A binder for the bacterial cell shape determination protein CcmA faces a mixed chemical problem. The site runs across strands and loops where acidic and basic side chains lie among glycines and small hydrophobic patches, so an antibody must cover the greasy spots while accommodating the charges beside them.

The target sequence is: MTVRNQKKYRTDIVNTVIGEDSTVKGVLHSQRSIRIEGSFEGEVNSQGEVYIGQKSKVKATLIAKHVVVGGEVIGNIEAIKSLHILKTGRVYGDIAGDELKIDEGGVYKGKVNMDIISAKNAYEGSFQLAKK

The starting antibody Fv is: VH: QVQLQESGPGLVKPSQTLSLTCSFSGFSGPVIYLAFGWIRQPSGKGLEWLAYIGAYDYKFYNPSLKSRLTISKDTSKNQVSLKITSVTAADTAVYFCARVRRLSFDYWGQGTLVTVSS VL: DIQMTQSTSSLSASVGDRVTITCRASQRIDIYLAWYQQKPGKAVKLLIYYTSRLQSGVPSRFSGSGSGTDYTLTISSLQQEDFATYFCQQSYFFPWTFGQGTKLEIK

Predicted starting complex, target first:
């Protein structure tokens, strides 16, 4: 039998990076994972993972299979399979998805849309409505 | 309970601009994050997506109608609007507005019939 | 543009039957497929999003499946109120596109 030499990088590969000190406004759709280290405003739709770096400021709707937040996101997040808010992460807006994890130190303020599986291993922290 | 209601002129003459308004209510969160679309259906035919407006008012249009379309969202009035310039009889249809969530149209208005006729 | 094809335009079945409606995409669309129900004189209703996720308030007899280019909507035990036209729709790339529809007629 011939050994098949196929790599399964395509769903895990980062093919778009917005670097620090960069600002982008618009709509970013990618079949691959996206890493945002700079500033972004608009909409992001990834067929893989979206990673928001510690120094990143994002004003956007984010849609991806997995979302990892190390910086600031103002907007709604649809993390179809999982959302992970790191200790440095700050999320302001509504979230939805199958699984939510918030590391100690991470901040979430907004509504969790519980149309689907509830958050598992959610860390005790402030879940509160945004104030005006 | 998201509620959506389309409003339109009913009858429009060829070459004129068709203007549609969709009033919405019953959703949570700031309007700037909400996403909406417009879809039309000619009599006895299928559904055609026309336009999308999303977070921070970023927009997409069906290229088959090219630059004839303008979508907008008015956060102070809770309205989404669509304009179609230079209409012809081919633009006769029922027009729907719908909320976009999870990359789907999860709530639709009842539709408004627009007839283009001389 | 991604073409969505529902090869069956009309389908007849009896109450209690298991019904399957198919939809084919002209290219891979991953999970980004939805199913809608349209009845005369009523607002269009979302049934299924992300291929297989049931919309809130939709009866559990509805289910969706598929991957790649081939997708199905299944009604496990047809009810009188399920007489309607059913559309699939892809949201993988703009322009978002619908199938032509499958009209389900109850015998």
């Amino acid at each position: 039998m011939t050994v098949r030499n196929q790599k399964k990088y395509r769903t895990d590969i980062v093919n778009t990076v917005i670097g620090e000190d960069s600002t982008v406004k618009g709509v970013l759709h990618s079949q691959r994972s996206i890493r945002i280290e700079g500033s972004f405003e608009g909409e992001v739709n990834s067929q893989g993972e979206v990673y928001i770096g510690q120094k990143s400021k994002v004003k956007a709707t984010l849609i991806a299979k997995h979302v990892v937040v190390g910086g600031e996101v103002i907007g709604n997040i649809e993390a179809i399979k999982s959302l992970h808010i790191l200790k440095t992460g700050r999320v302001y807006g509504d979230i939805a998805g199958d699984e939510l994890k918030i590391d100690e130190g991470g901040v979430y303020k907004g509504k969790v849309n519980m149309d689907i599986i509830s958050a598992k291993n959610a860390y005790e922290g402030s879940f509160q409505l945004a104030k005006k | 309970q998201v509620q959506l209601q389309e409003s339109g002129p009913g009858l429009v003459k060829p070459s004129q601009t068709l203007s549609l308004t969709c009033s919405f209510s019953g959703f949570s969160g700031p309007v700037i994050y909400l996403a909406f679309g417009w879809i039309r259906q000619p009599s006895g035919k299928g559904l055609e997506w026309l336009a999308y407006i999303g977070a921070y008012d970023y927009k997409f249009y069906n290229p088959s109608l090219k630059s004839r379309l303008t979508i907008s969202k008015d956060t102070s009035k809770n309205q989404v609007s669509l304009k179609i310039t230079s209409v012809t009889a081919a633009d006769t249809a029922v027009y729907f507005c719908a909320r976009v969530r999870r990359l789907s149209f999860d709530y639709w208005g009842q539709g408004t019939l627009v007839t283009v006729s001389s | 543009d991604i073409q969505m094809t529902q090869s069956t335009s009309s389908l007849s079945a009896s109450v209690g039957d298991r019904v399957t409606i198919t939809c084919r995409a002209s290219q891979r669309i991953d999970i980004y497929l939805a199913w809608y129900q349209q009845k005369p004189g009523k607002a269009v209703k979302l049934l299924i999003y992300y291929t297989s996720r049931l919309q809130s308030g939709v009866p559990s007899r509805f289910s969706g499946s598929g991957s790649g280019t081939d997708y199905t909507l299944t009604i496990s035990s047809l009810q009188q109120e399920d007489f309607a036209t059913y559309f699939c729709q892809q949201s993988y790339f703009f322009p978002w596109t619908f199938g032509q529809g499958t009209k389900l007629e109850i015998k």

All structures here are computed, and every verdict on binding comes from a predicted score for the interface, not a measurement. Residues are numbered sequentially along each chain, not by an antibody scheme.

What does Y to G at heavy-chain position 52 do? The predicted effect is strongly negative relative to the start. This CDR-H2 tyrosine lies against target E43 and hydrogen-bonds to it. Glycine has no side chain for either job, which probably explains why the model cannot place the variant reliably.

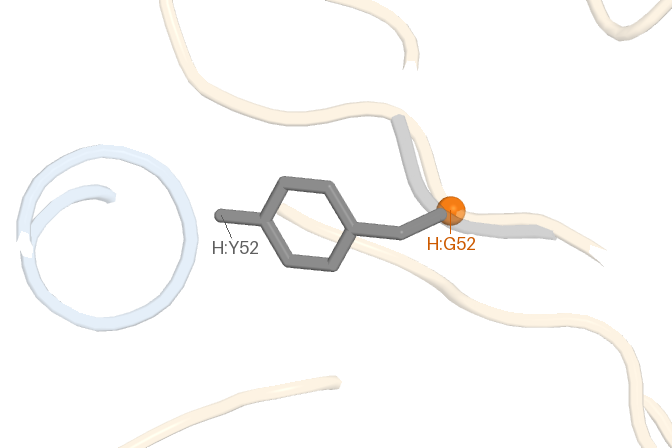
Heavy-chain Y to G at position 52, with the old binder laid onto the new pose, the old side chain gray and the new orange; target residues, blue in close-ups, are too distant to draw here. In every panel, a dashed line is a polar contact in that particular model; a bond that most other predictions lack is treated as absent in the text.

How does Y to S at light-chain position 32 fare? It is predicted to impair binding. The CDR-L1 tyrosine rests on target Q47, whereas the serine variant has an uncertain pose. Serine keeps a hydroxyl but may be too short to supply that packing.

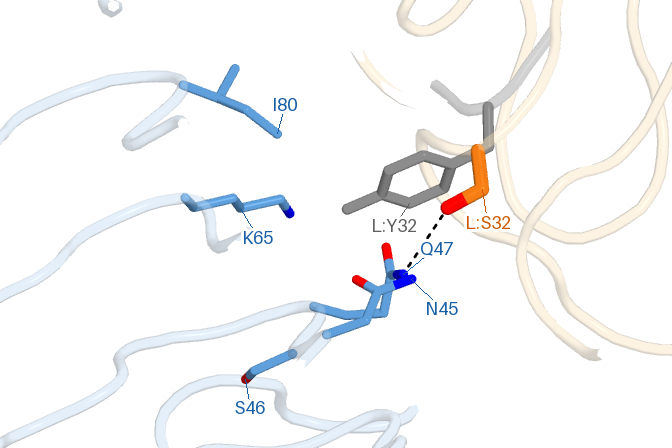
Light-chain Y to S at position 32, with target N45, Q47, K65 and I80.

What about Y to F at light-chain position 32? This too is inferior by the score. The ring that meets target Q47 survives, yet no dependable pose emerges. Together, these rounds suggest that ring and hydroxyl both matter, although the contacts show no hydrogen bond for the hydroxyl.

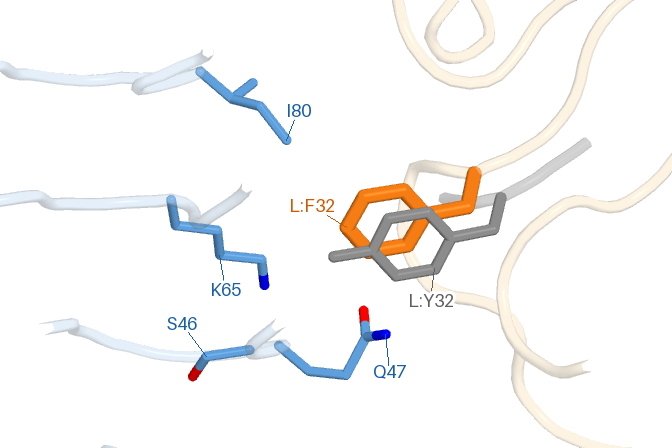
Light-chain Y to F at position 32, with target S46, Q47, K65 and I80.

What follows from F to V at heavy-chain position 60? The variant is less likely to bind, by the model, and the start remains the running best. This CDR-H2 phenylalanine covers target V27. The smaller valine may fill the space less well in this design, but its placement is too uncertain to tell.

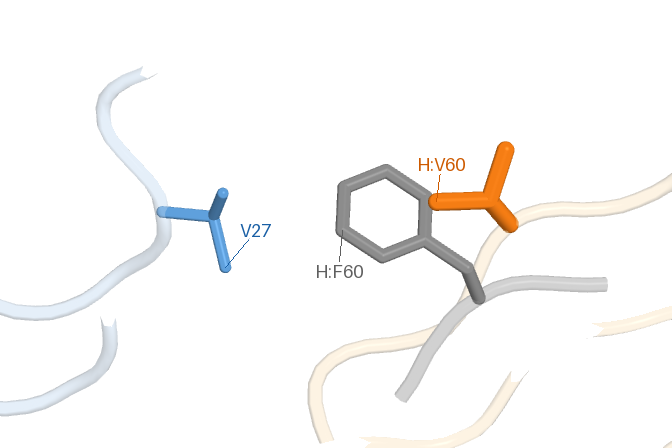
Heavy-chain F to V at position 60, with target V27.

How does the model treat Y to D at heavy-chain position 56? Predicted binding is severely impaired. The CDR-H2 tyrosine lies against target E41 and K59, and the variant has no trustworthy pose. Aspartate removes a broad packing surface and may also repel E41.

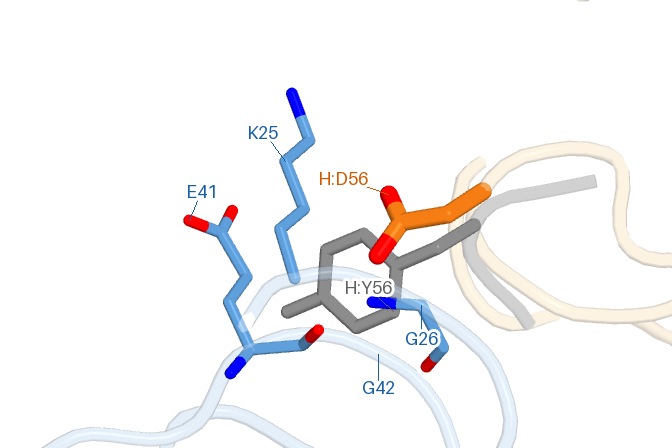
Heavy-chain Y to D at position 56, with the old binder laid onto the new pose and target K25, G26, E41 and G42.

What happens with D to T at light-chain position 30? The predicted effect is negative. In CDR-L1, the aspartate forms a salt bridge with target K65. Neutral threonine cannot replace that charge pairing, a plausible reason why the pose becomes uncertain.

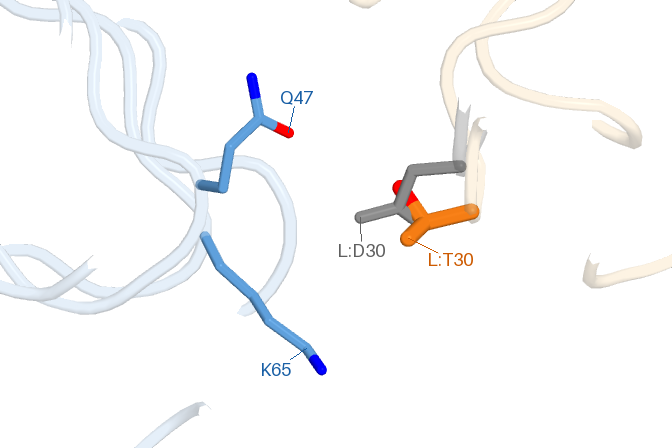
Light-chain D to T at position 30, with target Q47 and K65.

Where does Y to L at heavy-chain position 33 rank? It is superior by the score and becomes the running best. Both residues reach from CDR-H1 to target G75, where the more compact leucine may sit more easily against the backbone. Elsewhere, light-chain Y92 gains a backbone hydrogen bond to target H29 as light-chain F94 loses contact with it, so the benefit may not be purely local.

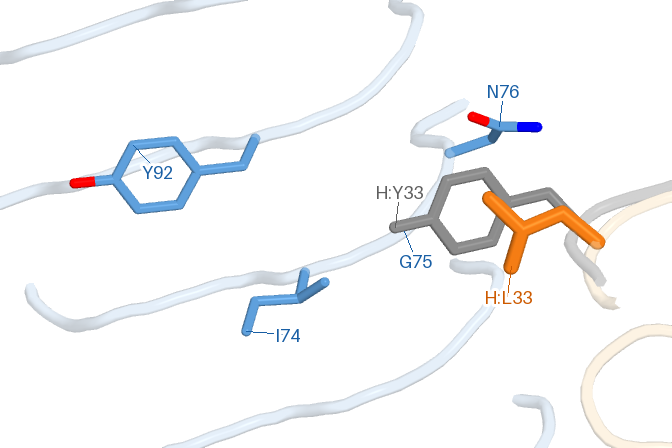
Heavy-chain Y to L at position 33, with target I74, G75, N76 and Y92.

With that leucine retained, what does R to I at light-chain position 53 do? The mutation is predicted to impair binding and is dropped. A salt bridge from CDR-L2 to target D98 gives way to hydrophobic contact with target I116, while light-chain F93 picks up target Q31. The new packing apparently fails to repay the lost charge pair.

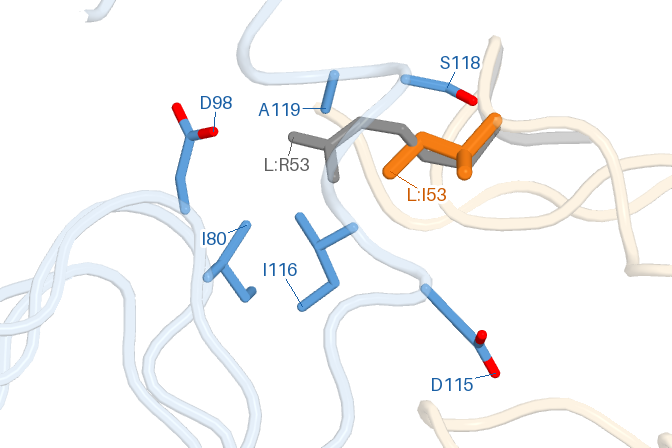
Light-chain R to I at position 53, with target I80, D98, D115 and I116.

How does G to A at heavy-chain position 54 compare? It is predicted to improve binding and is carried forward. The CDR-H2 glycine only grazes target E43, whereas alanine settles against it. The added methyl seems to fill a small gap, even though heavy-chain A55 loses its backbone hydrogen bond to E43 and heavy-chain Y58 leaves target V27.

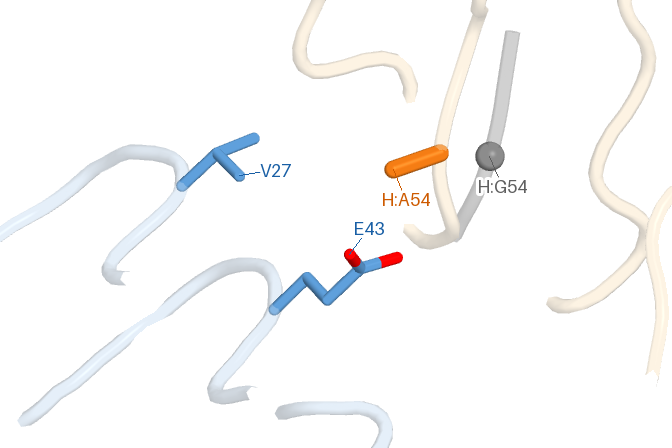
Heavy-chain G to A at position 54, with target V27 and E43.

What comes of D to Y at light-chain position 30? The variant is far inferior to the running best by the score. The salt bridge to target K65 is again forfeited, and the model finds no convincing pose. Lost charge fits both mutations here, and tyrosine's bulk may account for its heavier penalty.

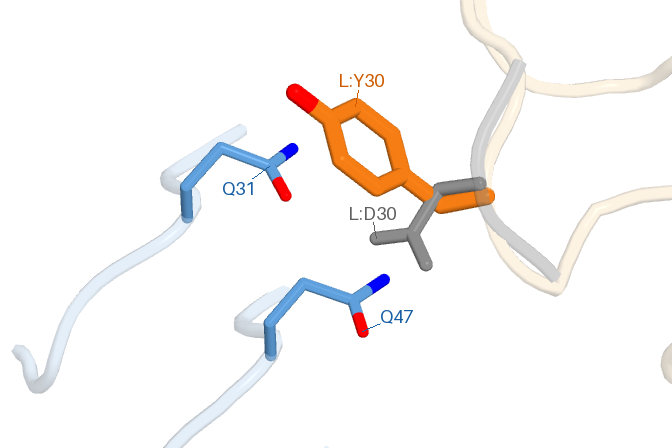
Light-chain D to Y at position 30, with the old binder laid onto the new pose and target Q31 and Q47.

How does Y to D at heavy-chain position 56 behave on the present running best? Its predicted effect is again strongly negative. By now the tyrosine contacts target E41, K59 and A60 and hydrogen-bonds to the backbone of target I74. Aspartate presumably lacks the reach for this, and its pose is unreliable.

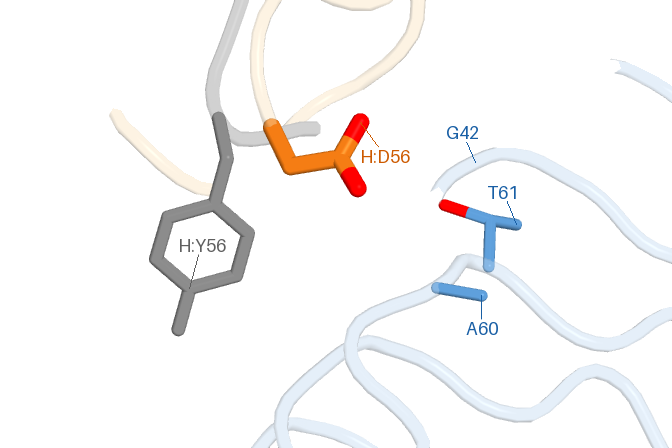
Heavy-chain Y to D at position 56, with the old binder laid onto the new pose and target G42, A60 and T61.

What about Y to A at heavy-chain position 58? By the model, this variant is more likely to bind, and it becomes the running best. The CDR-H2 tyrosine spans target K25, G26, E41 and G42, with a hydrogen bond to E41. Alanine keeps only the glycine contacts, and light-chain F93 gains contact with target Q31. A small side chain may suit this flat patch better despite touching less.

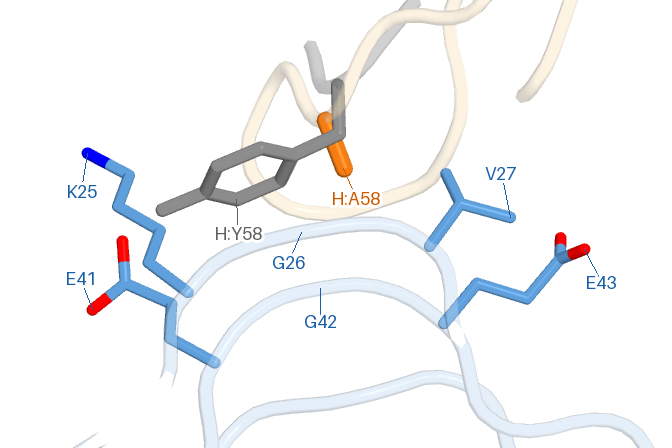
Heavy-chain Y to A at position 58, with target K25, G26, E41 and G42.

What does F to V at heavy-chain position 60 do in this setting? Now the predicted effect is positive, and valine stays. The phenylalanine has no consistent partner at this stage, while valine meets target V27. Heavy-chain R101 also gains a salt bridge to target E78, and light-chain F93 lets go of target Q31. The reversal from the earlier round suggests that the intervening mutations alter what fits here.

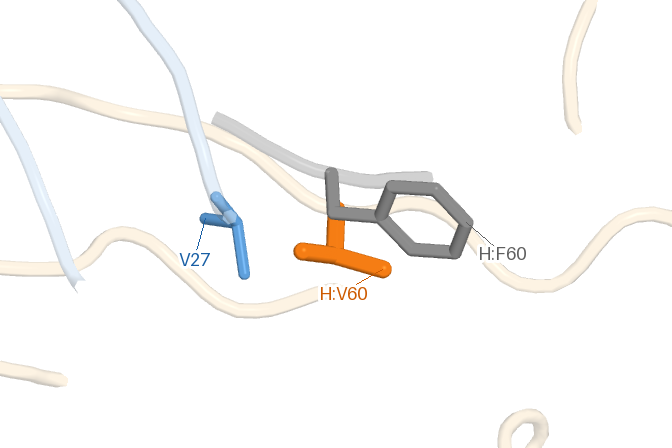
Heavy-chain F to V at position 60, with target V27.

How does Y to N at light-chain position 49 fare? The predicted effect is roughly neutral, so the running best stands. This framework tyrosine merely brushes target D115, and asparagine makes no lasting contact, although light-chain I31 gains one with target K65. The position appears peripheral.

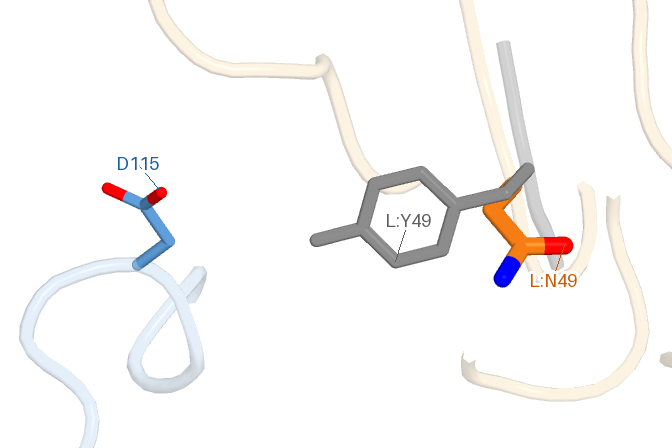
Light-chain Y to N at position 49, with target D115.

And I to V at light-chain position 31? It is about level by the score, and isoleucine is retained. In CDR-L1, isoleucine rests against target I80, which the shorter valine scarcely reaches. That extra packing seems to contribute little.

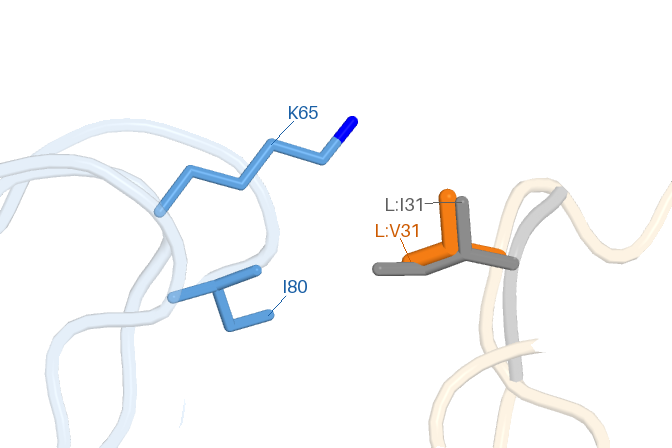
Light-chain I to V at position 31, with target K65 and I80.

What results from L to K at heavy-chain position 33? The variant is much less likely to bind, by the model, so leucine stays. Leucine sits against target G75, but lysine only skims target G75, N76, Y92 and G93. Heavy-chain Y56 loses its hydrogen bond to the target I74 backbone, while light-chain Y92 and F93 gain contacts with target Q31. A charge without an acidic partner is probably costly here.

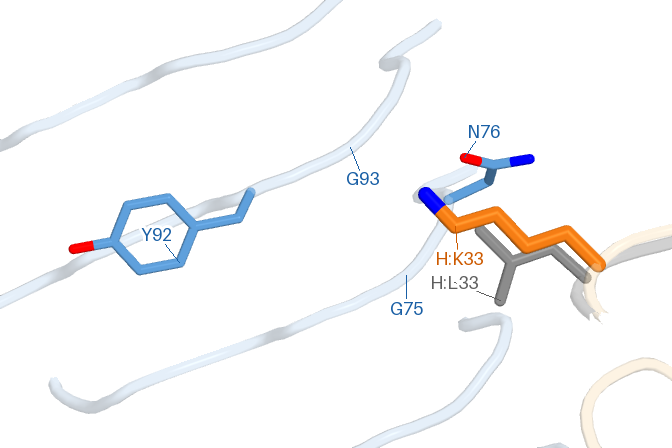
Heavy-chain L to K at position 33, with target G75, N76, Y92 and G93.

The overall best combines four heavy-chain mutations: Y to L at position 33, G to A at position 54, Y to A at position 58 and F to V at position 60. It is far superior to the start by the score, and its interface is modelled with confidence.

Its sequence is: VH: QVQLQESGPGLVKPSQTLSLTCSFSGFSGPVILLAFGWIRQPSGKGLEWLAYIAAYDAKVYNPSLKSRLTISKDTSKNQVSLKITSVTAADTAVYFCARVRRLSFDYWGQGTLVTVSS VL: DIQMTQSTSSLSASVGDRVTITCRASQRIDIYLAWYQQKPGKAVKLLIYYTSRLQSGVPSRFSGSGSGTDYTLTISSLQQEDFATYFCQQSYFFPWTFGQGTKLEIK

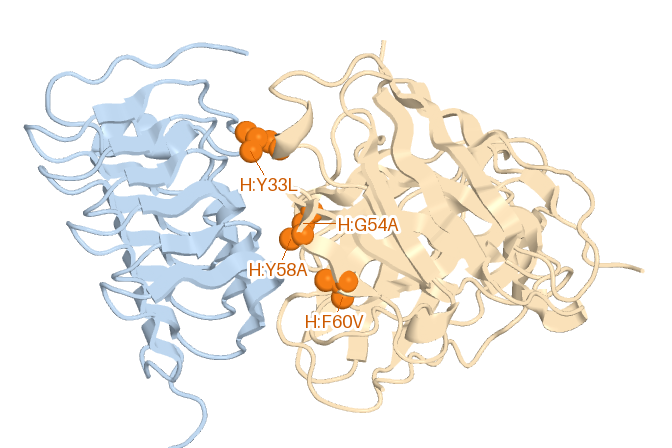
The whole final complex, with the target pale blue, the binder pale orange and the side chains that differ from the start as orange spheres.

For this target, the predictions favor tyrosines at heavy-chain positions 52 and 56, facing target E43, E41 and K59, and at light-chain position 32, facing target Q47. They favor matched charges too: light-chain D30 for target K65 and light-chain R53 for target D98. Heavy-chain R101 and R102 add modelled salt bridges at target E78 and D115, though no round tests them.

Elsewhere on the heavy chain, the model prefers modest nonpolar side chains: L33 over target G75, A54 beside target E43, A58 over target G26 and, once those are present, V60 against target V27. It disfavors stripping the anchoring tyrosines, neutralizing the light-chain salt bridges and placing lysine over target G75.